# Reviewing edits to a minibinder for a Raineyella SurA-domain protein

Target, a SurA N-terminal domain-containing protein from Raineyella, possibly one domain of it: MALRALPALASAGALILTLSGCAGGSGSDAVVIDGRRVSVTEVERTADAVAKTVRGDSATLRDQQLVVAALVAQALADSAAEKAGQPITPADRDAALASISGGTQIADVPDARPYAVAVGDIVYAQKALGAEAIAAQQVNTSIRVNPRYGSWDTQQMSLVSGTGSLSVPVTVR

Starting 63-residue minibinder: DSAASAFFELMLSLAKDILKEAKKKKDGKKRSAAIRLAEFLIRQVSFFMDADDRDDDDDDDDD

The predicted pose of the binder on its target:
Amino acid sequence: MALRALPALASAGALILTLSGCAGGSGSDAVVIDGRRVSVTEVERTADAVAKTVRGDSATLRDQQLVVAALVAQALADSAAEKAGQPITPADRDAALASISGGTQIADVPDARPYAVAVGDIVYAQKALGAEAIAAQQVNTSIRVNPRYGSWDTQQMSLVSGTGSLSVPVTVR
Amino acid sequence: DSAASAFFELMLSLAKDILKEAKKKKDGKKRSAAIRLAEFLIRQVSFFMDADDRDDDDDDDDD
């Protein structure tokens, strides 16, 4: 009698099988940045539009990875600007894009425009705040990338593939 | 050279300017961040403009 065991400790809590495992959500999101979701379909469409505009070819997986990386860098740029009290407005993006030769040609292709806007935000924030301010936001930004594209490496500020790195191959000197 | 190519050439020119200014930065963290951003821009240009990485038709189905 009186066996008040409370082993409960169970600690066990462990097991939670929070059915997370049932989440096969494999193809819906390409990237989630601070809760904002961009779908694989949107990335595919954007990458294809950019690749066709620039090369005349359909996009490859690598082109999709580059779009994802640009969207991540855009979010860092936007966050840095907001933290500095200088949030990037649509007019600022348009001005930054207009200062980039050829930027309006890509931005005028509707499906490619998200990429052009992302680059415009990155360029604006680099000029207004500097690269360190952008890179510093990596510690404040939740970034989840669909494994098909790799994962974000904060040290390289780039996507790295599941089996290797997409590091820059050479310095341009 | 199309205007789309001019967009990426300007990104490359910006990256080169960032690298040039990075050499002048005395704070190593600021210099390293500038180099990483420049490398990011160079990767965008290199991979979007360069079709070499995907040897597409060549090696897939040679029937």
């Amino acid at each position: 009698m009186a066996l008040r065991a409370l082993p409960a400790l169970a600690s066990a809590g462990a097991l939670i099988l929070t059915l997370s495992g049932c989440a096969g959500g494999s193809g819906s999101d390409a990237v989630v940045i601070d809760g904002r979701r961009v779908s694989v379909t949107e990335v595919e469409r954007t990458a294809d539009a950019v690749a066709k505009t620039v090369r005349g070819d359909s996009a490859t997986l690598r082109d999709q990875q580059l779009v994802v990386a640009a969207l991540v860098a855009q979010a860092l740029a936007d966050s840095a600007a907001e933290k500095a009290g200088q949030p990037i407005t649509p007019a600022d993006r348009d001005a930054a894009l207009a200062s980039i030769s050829g930027g309006t040609q890509i931005a005028d292709v509707p499906d490619a425009r998200p990429y052009a806007v992302a680059v415009g935000d990155i360029v604006y924030a680099q000029k207004a705040l500097g690269a360190e301010a952008i890179a510093a936001q990596q510690v404040n930004t939740s970034i989840r990338v669909n494994p098909r594209y790799g994962s974000w490496d904060t040290q390289q500020m780039s996507l790295v593939s599941g089996t290797g790195s997409l590091s820059v191959p050479v310095t341009v000197r | 050279d199309s205007a789309a190519s001019a967009f990426f050439e300007l990104m490359l020119s910006l990256a080169k300017d960032i690298l040039k200014e990075a050499k002048k930065k005395k704070d190593g963290k600021k210099r390293s961040a500038a180099i990483r951003l420049a490398e990011f821009l160079i990767r965008q240009v290199s991979f979007f403009m360069d079709a070499d990485d995907r040897d597409d038709d060549d090696d897939d189905d040679d029937d």

The binder lays two helices on a largely helical site. Helix 1 meets the target's Ile100–Gly103 loop, Val54, Val119 and Val123. Helix 2 crosses the target's Leu66, Ala69, Ala70, Ala73 and Ile122, and reaches its Gln155 and Gln156.

All structures here are computational predictions, and all outcomes are calculated at their interfaces rather than measured. Each mutant is compared with the parent, the best design so far. Edited positions always belong to the binder.

## Leu10→Ile + Phe47→Asp

Leu10→Ile + Phe47→Asp is disfavored by the calculation. In the parent, Leu10 rests on target Ile100 and Ser101, and Phe47 on target Arg62 and Leu66. The mutant cannot be placed reliably. A carboxylate would cover Leu66 poorly, but either edit could be responsible.

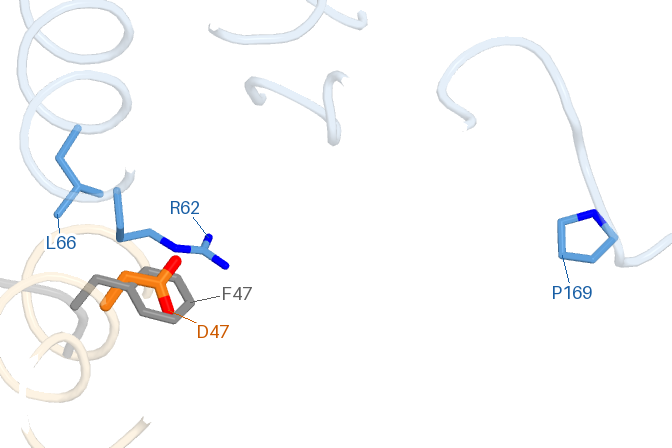
Phe47→Asp, with the old side chain gray, the new one orange, and target Arg62, Leu66 and Pro169 blue. Only one of the repeated predictions is pictured each time, with dashes for its possible hydrogen bonds; the text follows the consensus of the predictions, so the two can differ.

## Phe7→Leu + Leu37→Tyr

This pair scores below the parent. Phe7, in helix 1, lies among target Ile100, Gly102, Gly103, Ile106 and Val119, while Leu37, in helix 2, meets target Gln126 and Ala131. One side chain shrinks and the other grows, and the mutant's uncertain model cannot separate their effects.

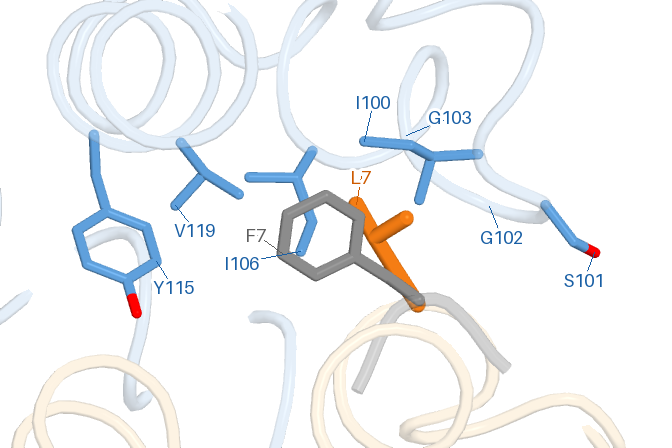
Phe7→Leu laid onto the parent's pose, near target Ile100, Ile106, Tyr115 and Val119.

## Met11→Val + Gln44→Tyr

Together, these edits are predicted to impair binding. Met11 reaches target Val119, and Gln44 hydrogen-bonds to target Tyr115 and the Leu66 backbone. The new contacts are unresolved, though valine is shorter and less suited to a helix, and tyrosine is unlikely to reproduce the amide's bonding geometry.

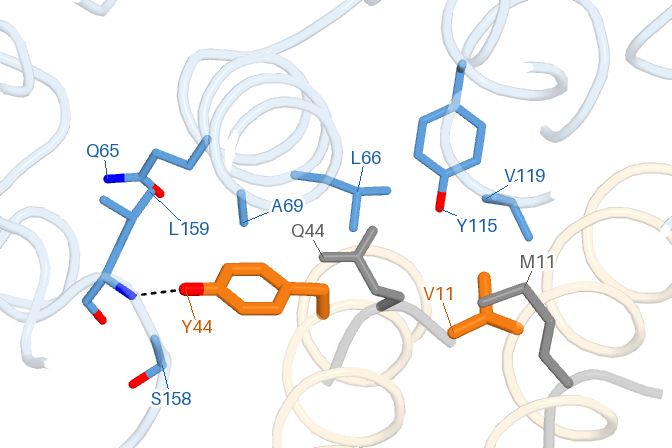
Met11→Val + Gln44→Tyr, with target Leu66, Ala69, Tyr115 and Val119.

## Asp1→Ser

Asp1→Ser comes out level with the parent and is not kept. The terminal aspartate has no consistent target partner, so there may be little to lose. The mutant's placement is uncertain, which evidently need not mean a poorer result.

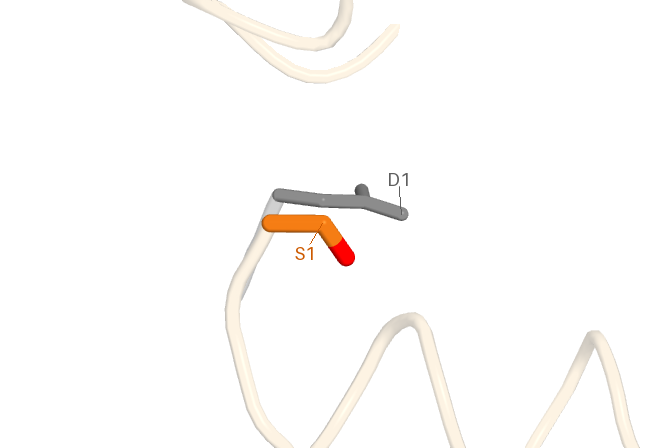
Asp1→Ser, with no target residue near enough to draw.

## Arg36→Leu + Met49→Asn

The calculation hardly distinguishes this mutant from the parent, which stays. Arg36 hydrogen-bonds to the backbone of target Gln155 and leans on Gln156; Met49 touches target Val54. Leucine cannot make that side-chain bond, and without a dependable model the tolerance goes unexplained.

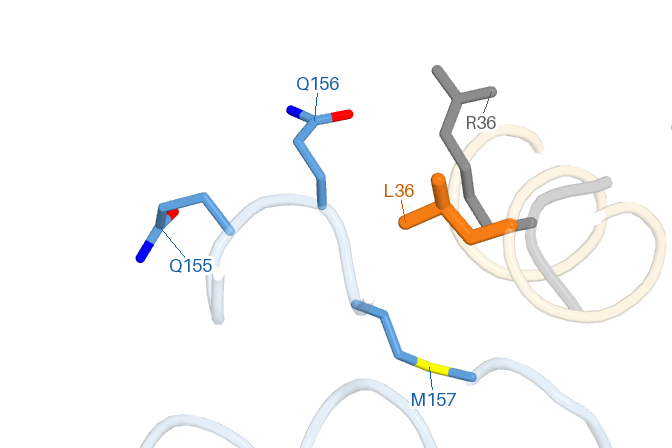
Arg36→Leu beside target Gln155, Gln156 and Met157.

## Phe7→Gln + Phe40→Val

Phe7→Gln + Phe40→Val comes out behind in the prediction. Each helix gives up a ring: Phe7 beside the target's Ile100 loop, and Phe40 over target Ala69, Ala70, Ala73 and Ile122. Reduced hydrophobic burial is a plausible cause, but no trustworthy pose shows where the cost falls.

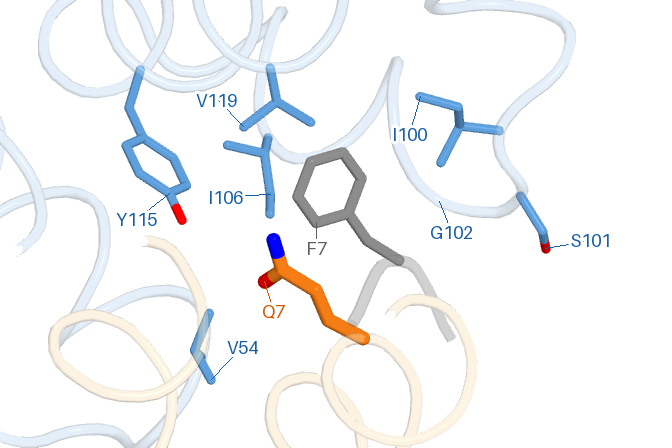
Phe7→Gln superposed on the parent's pose, among target Val54, Ile100, Ile106 and Tyr115.

## Ala34→Met

Ala34→Met leaves the prediction about unchanged and is dropped. Alanine only grazes target Ala131. Methionine settles against it, but the binder's neighboring Ala33 loses its own contact there, suggesting an even trade.

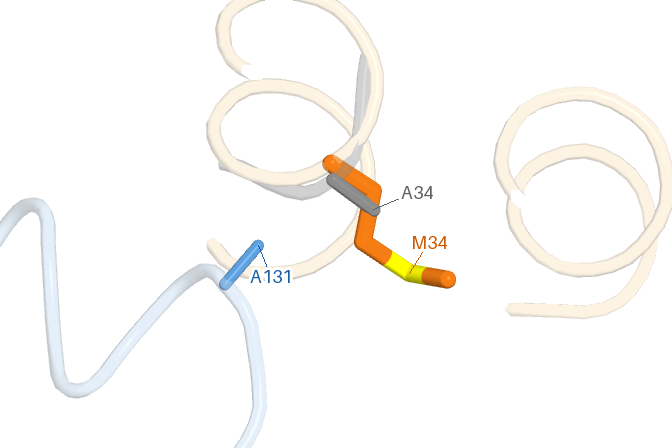
Ala34→Met next to target Ala131.

## Phe7→Thr

Phe7→Thr scores on a par with the parent, which is retained. Given the ring's packing against target Ile100, Ile106 and Val119, this is unexpected, and the mutant's geometry is too uncertain to explain it. The earlier paired losses therefore cannot simply be blamed on removing Phe7.

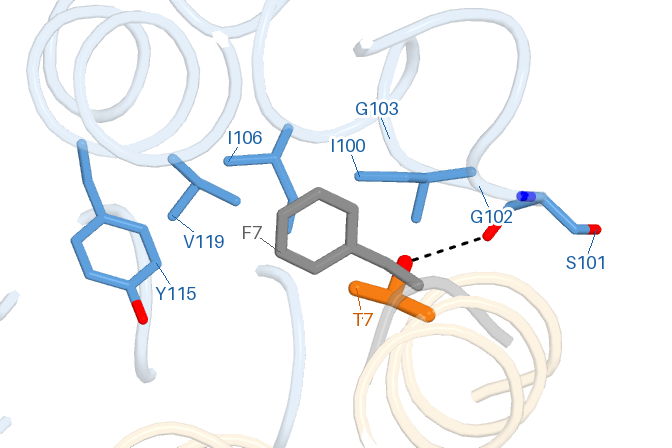
Phe7→Thr with the target's Ile100–Gly103 loop, Ile106, Tyr115 and Val119.

## Phe40→His

The calculation disfavors Phe40→His. Target Ala69, Ala70, Ala73 and Ile122 give phenylalanine a nonpolar bed. Histidine's position is not established, but its smaller, polar ring would presumably shed water without finding hydrogen-bond partners among those side chains.

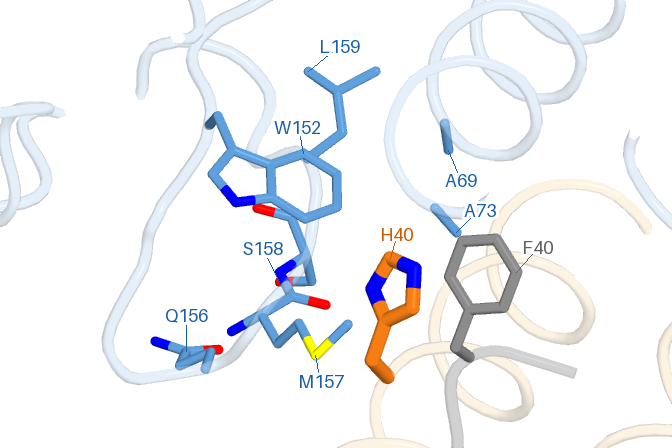
Phe40→His near target Ala69, Ala73, Trp152 and Met157.

## Leu37→Tyr

On its own, Leu37→Tyr is predicted to impair binding. Leucine fits against target Gln126 and Ala131, where a longer, hydroxyl-tipped ring may lack room, although no reliable structure confirms this. The edit could account for the earlier loss alongside Phe7→Leu.

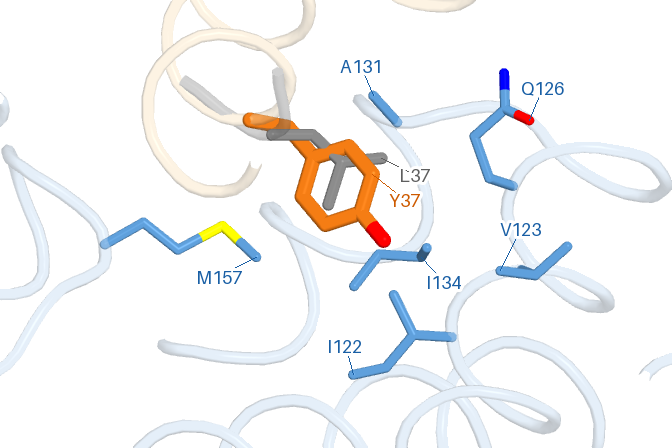
Leu37→Tyr laid onto the parent's pose, with target Ile122, Gln126, Ala131, Ile134 and Met157.

## Asp1→Ser + Leu10→Phe

Asp1→Ser + Leu10→Phe comes out far ahead in the prediction and becomes the parent. Where leucine touches target Ile100 and Ser101, phenylalanine spans Ile100 and Val123, linking hydrophobic side chains from a loop and a helix. Ser1 gains a backbone-to-backbone hydrogen bond with target Thr53. Elsewhere, binder Phe7 picks up target Tyr115 and binder Leu37 picks up target Met157, while binder Ala4 leaves target Ile106.

Since Asp1→Ser alone is neutral, the ring's longer reach is the likelier explanation. Phe10 is not tested alone, however, and the edits may cooperate.

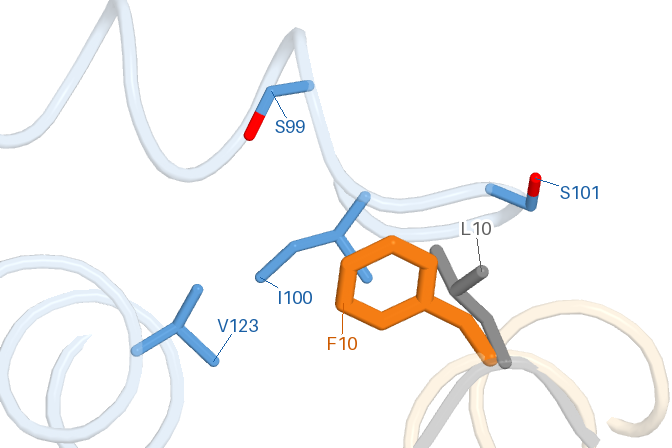
Leu10→Phe with target Ser99, Ile100, Ser101 and Val123.

## Phe40→Met

Phe40→Met scores far below the new parent. Methionine loses the ring's contacts with target Ala69 and Ala70 and merely brushes Ala73, Ile122 and Met157. Hydrophobicity alone seems insufficient. Taken with histidine and the paired valine edit, this suggests that the alanine-lined surface needs a broad, flat, nonpolar partner.

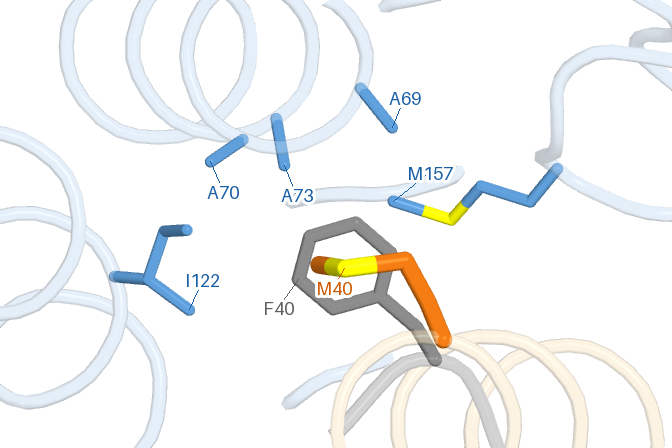
Phe40→Met with target Ala69, Ala70, Ala73, Ile122 and Met157.

## Ala3→Ile + Ile18→Arg

This combination is strongly disfavored by the calculation. In helix 1, Ala3 sits against target Gln105 and Ile18 against target Gln126. Added bulk at the first or a charge at the second might disturb the helix's seating, but the mutant yields no dependable arrangement, and neither edit is isolated.

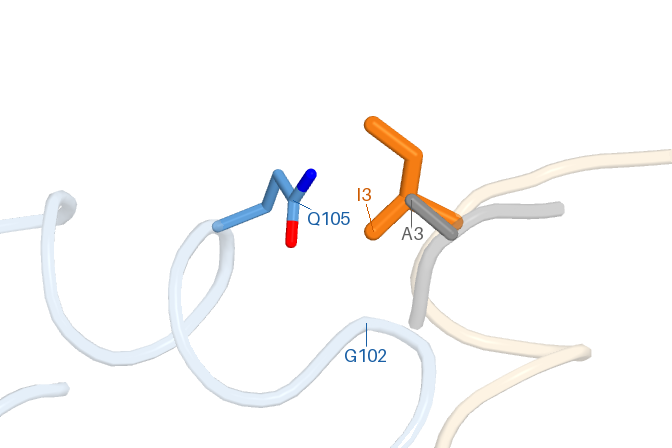
Ala3→Ile beside target Gly102 and Gln105.

## Leu14→Met

Leu14→Met is predicted to impair binding greatly. Both side chains rest on target Val123, so the contacts do not explain the drop. Branched leucine may fit more snugly, or cost less to immobilize than flexible methionine.

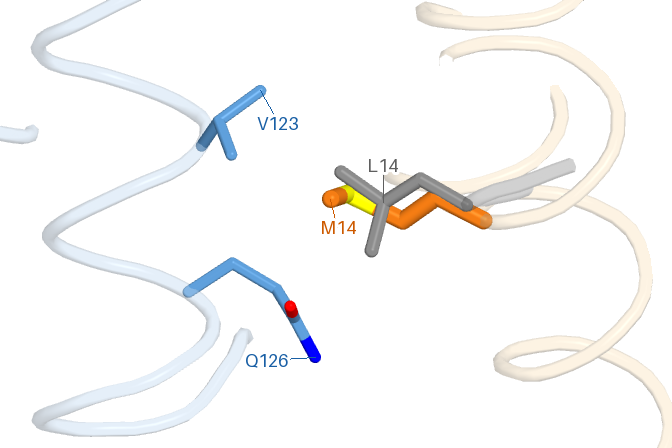
Leu14→Met with target Val123 and Gln126.

## Asp53→Ile

Asp53→Ile is favored by the calculation and is carried forward in the new parent. Neither residue, in the loop after helix 2, holds a lasting target contact, and binder Ala51 loses touch with target Arg55. The contacts thus offer no reason for the gain. Removing charge from the very acidic tail may act indirectly.

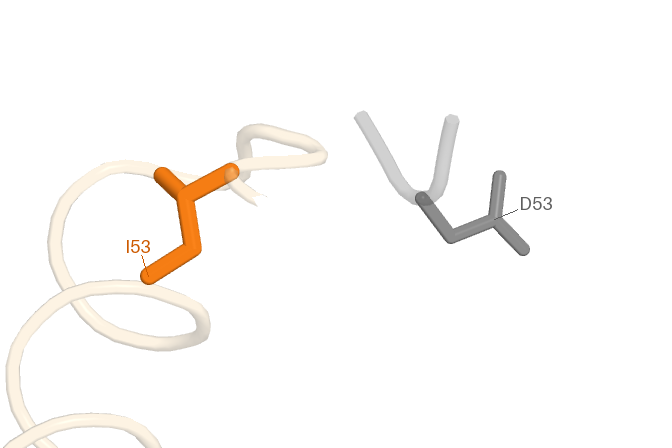
Asp53→Ile, with the old binder laid onto the new pose and no target residue close enough to draw.

## Ser32→Lys

With Ser32→Lys, predicted binding stays about the same, and the parent stands. Serine has no regular partner, and lysine just skims target Gln155, while binder Phe48 adds a contact with target Val54. Position 32 is probably too peripheral for this change to matter.

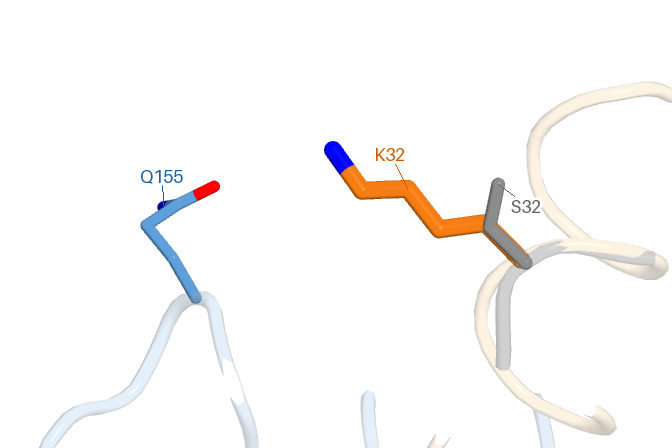
Ser32→Lys near target Gln155.

## Arg36→Ile + Met49→Ile

Arg36→Ile + Met49→Ile falls far behind in the prediction. Ile36 still meets target Gln156 and Met157 but lacks arginine's hydrogen bond to the Gln155 backbone. Ile49 gives up methionine's faint contact with target Val54 and Arg55. Binder Phe40, Phe47 and Phe48 gain packing, whereas binder Phe7, Phe8 and Leu37 part from target Tyr115, Val50 and Met157, respectively.

The missing hydrogen bond is an incomplete explanation, because Arg36→Leu + Met49→Asn is neutral in the starting design. The β-branched isoleucines may shift helix 2, or this parent may depend more on the original residues.

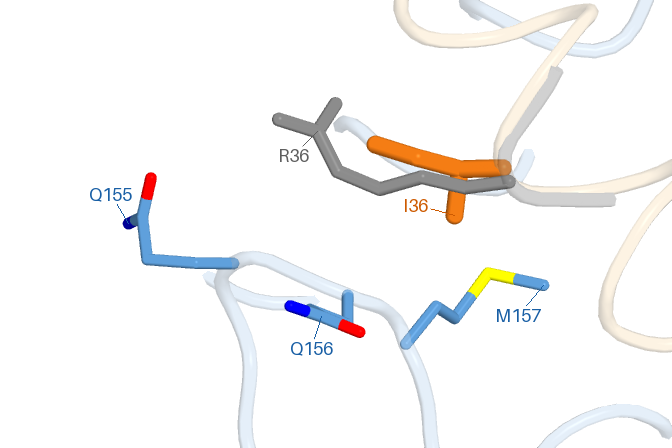
Arg36→Ile with target Gln155, Gln156 and Met157.

## Asp1→Ser + Leu10→Phe + Asp53→Ile

The best design overall carries these three edits. It scores far above the start, and its interface is predicted with confidence.

Final sequence: SSAASAFFEFMLSLAKDILKEAKKKKDGKKRSAAIRLAEFLIRQVSFFMDADIRDDDDDDDDD

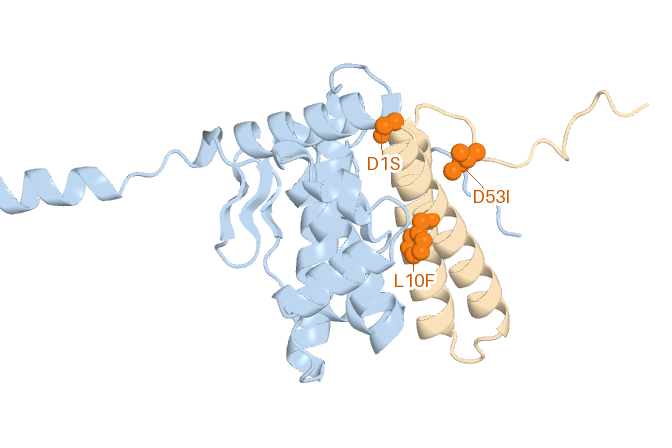
The final complex, target pale blue and binder pale orange, with the side chains from Asp1→Ser + Leu10→Phe + Asp53→Ile as orange spheres.

## What this target wants from a binder

The predictions favor closely fitted nonpolar side chains on both helices. The clearest case is phenylalanine at binder position 40, over the target's alanine patch and Ile122. They also favor leucine at 14 against target Val123, leucine at 37 against target Gln126 and Ala131, and, in company with Ser1, phenylalanine at 10 bridging target Ile100 and Val123. Isoleucine is preferred to aspartate at 53, for unclear reasons.

Binder Gln44 and Arg36 supply hydrogen bonds to the target backbone, and binder Ala3, Met11, Ile18 and Phe47 supply packing. They are reasonable to retain, though the evidence comes from paired edits and is mixed for Arg36. Binder Phe8 and Phe48 cover target Val50 and Tyr115 but are untested, while Phe7 tolerates threonine in the starting design.

The calculations argue against polar or flexible replacements at 40, tyrosine at 37 and methionine at 14. Longer side chains at the edges, such as binder Lys32 or Met34, bring no predicted benefit.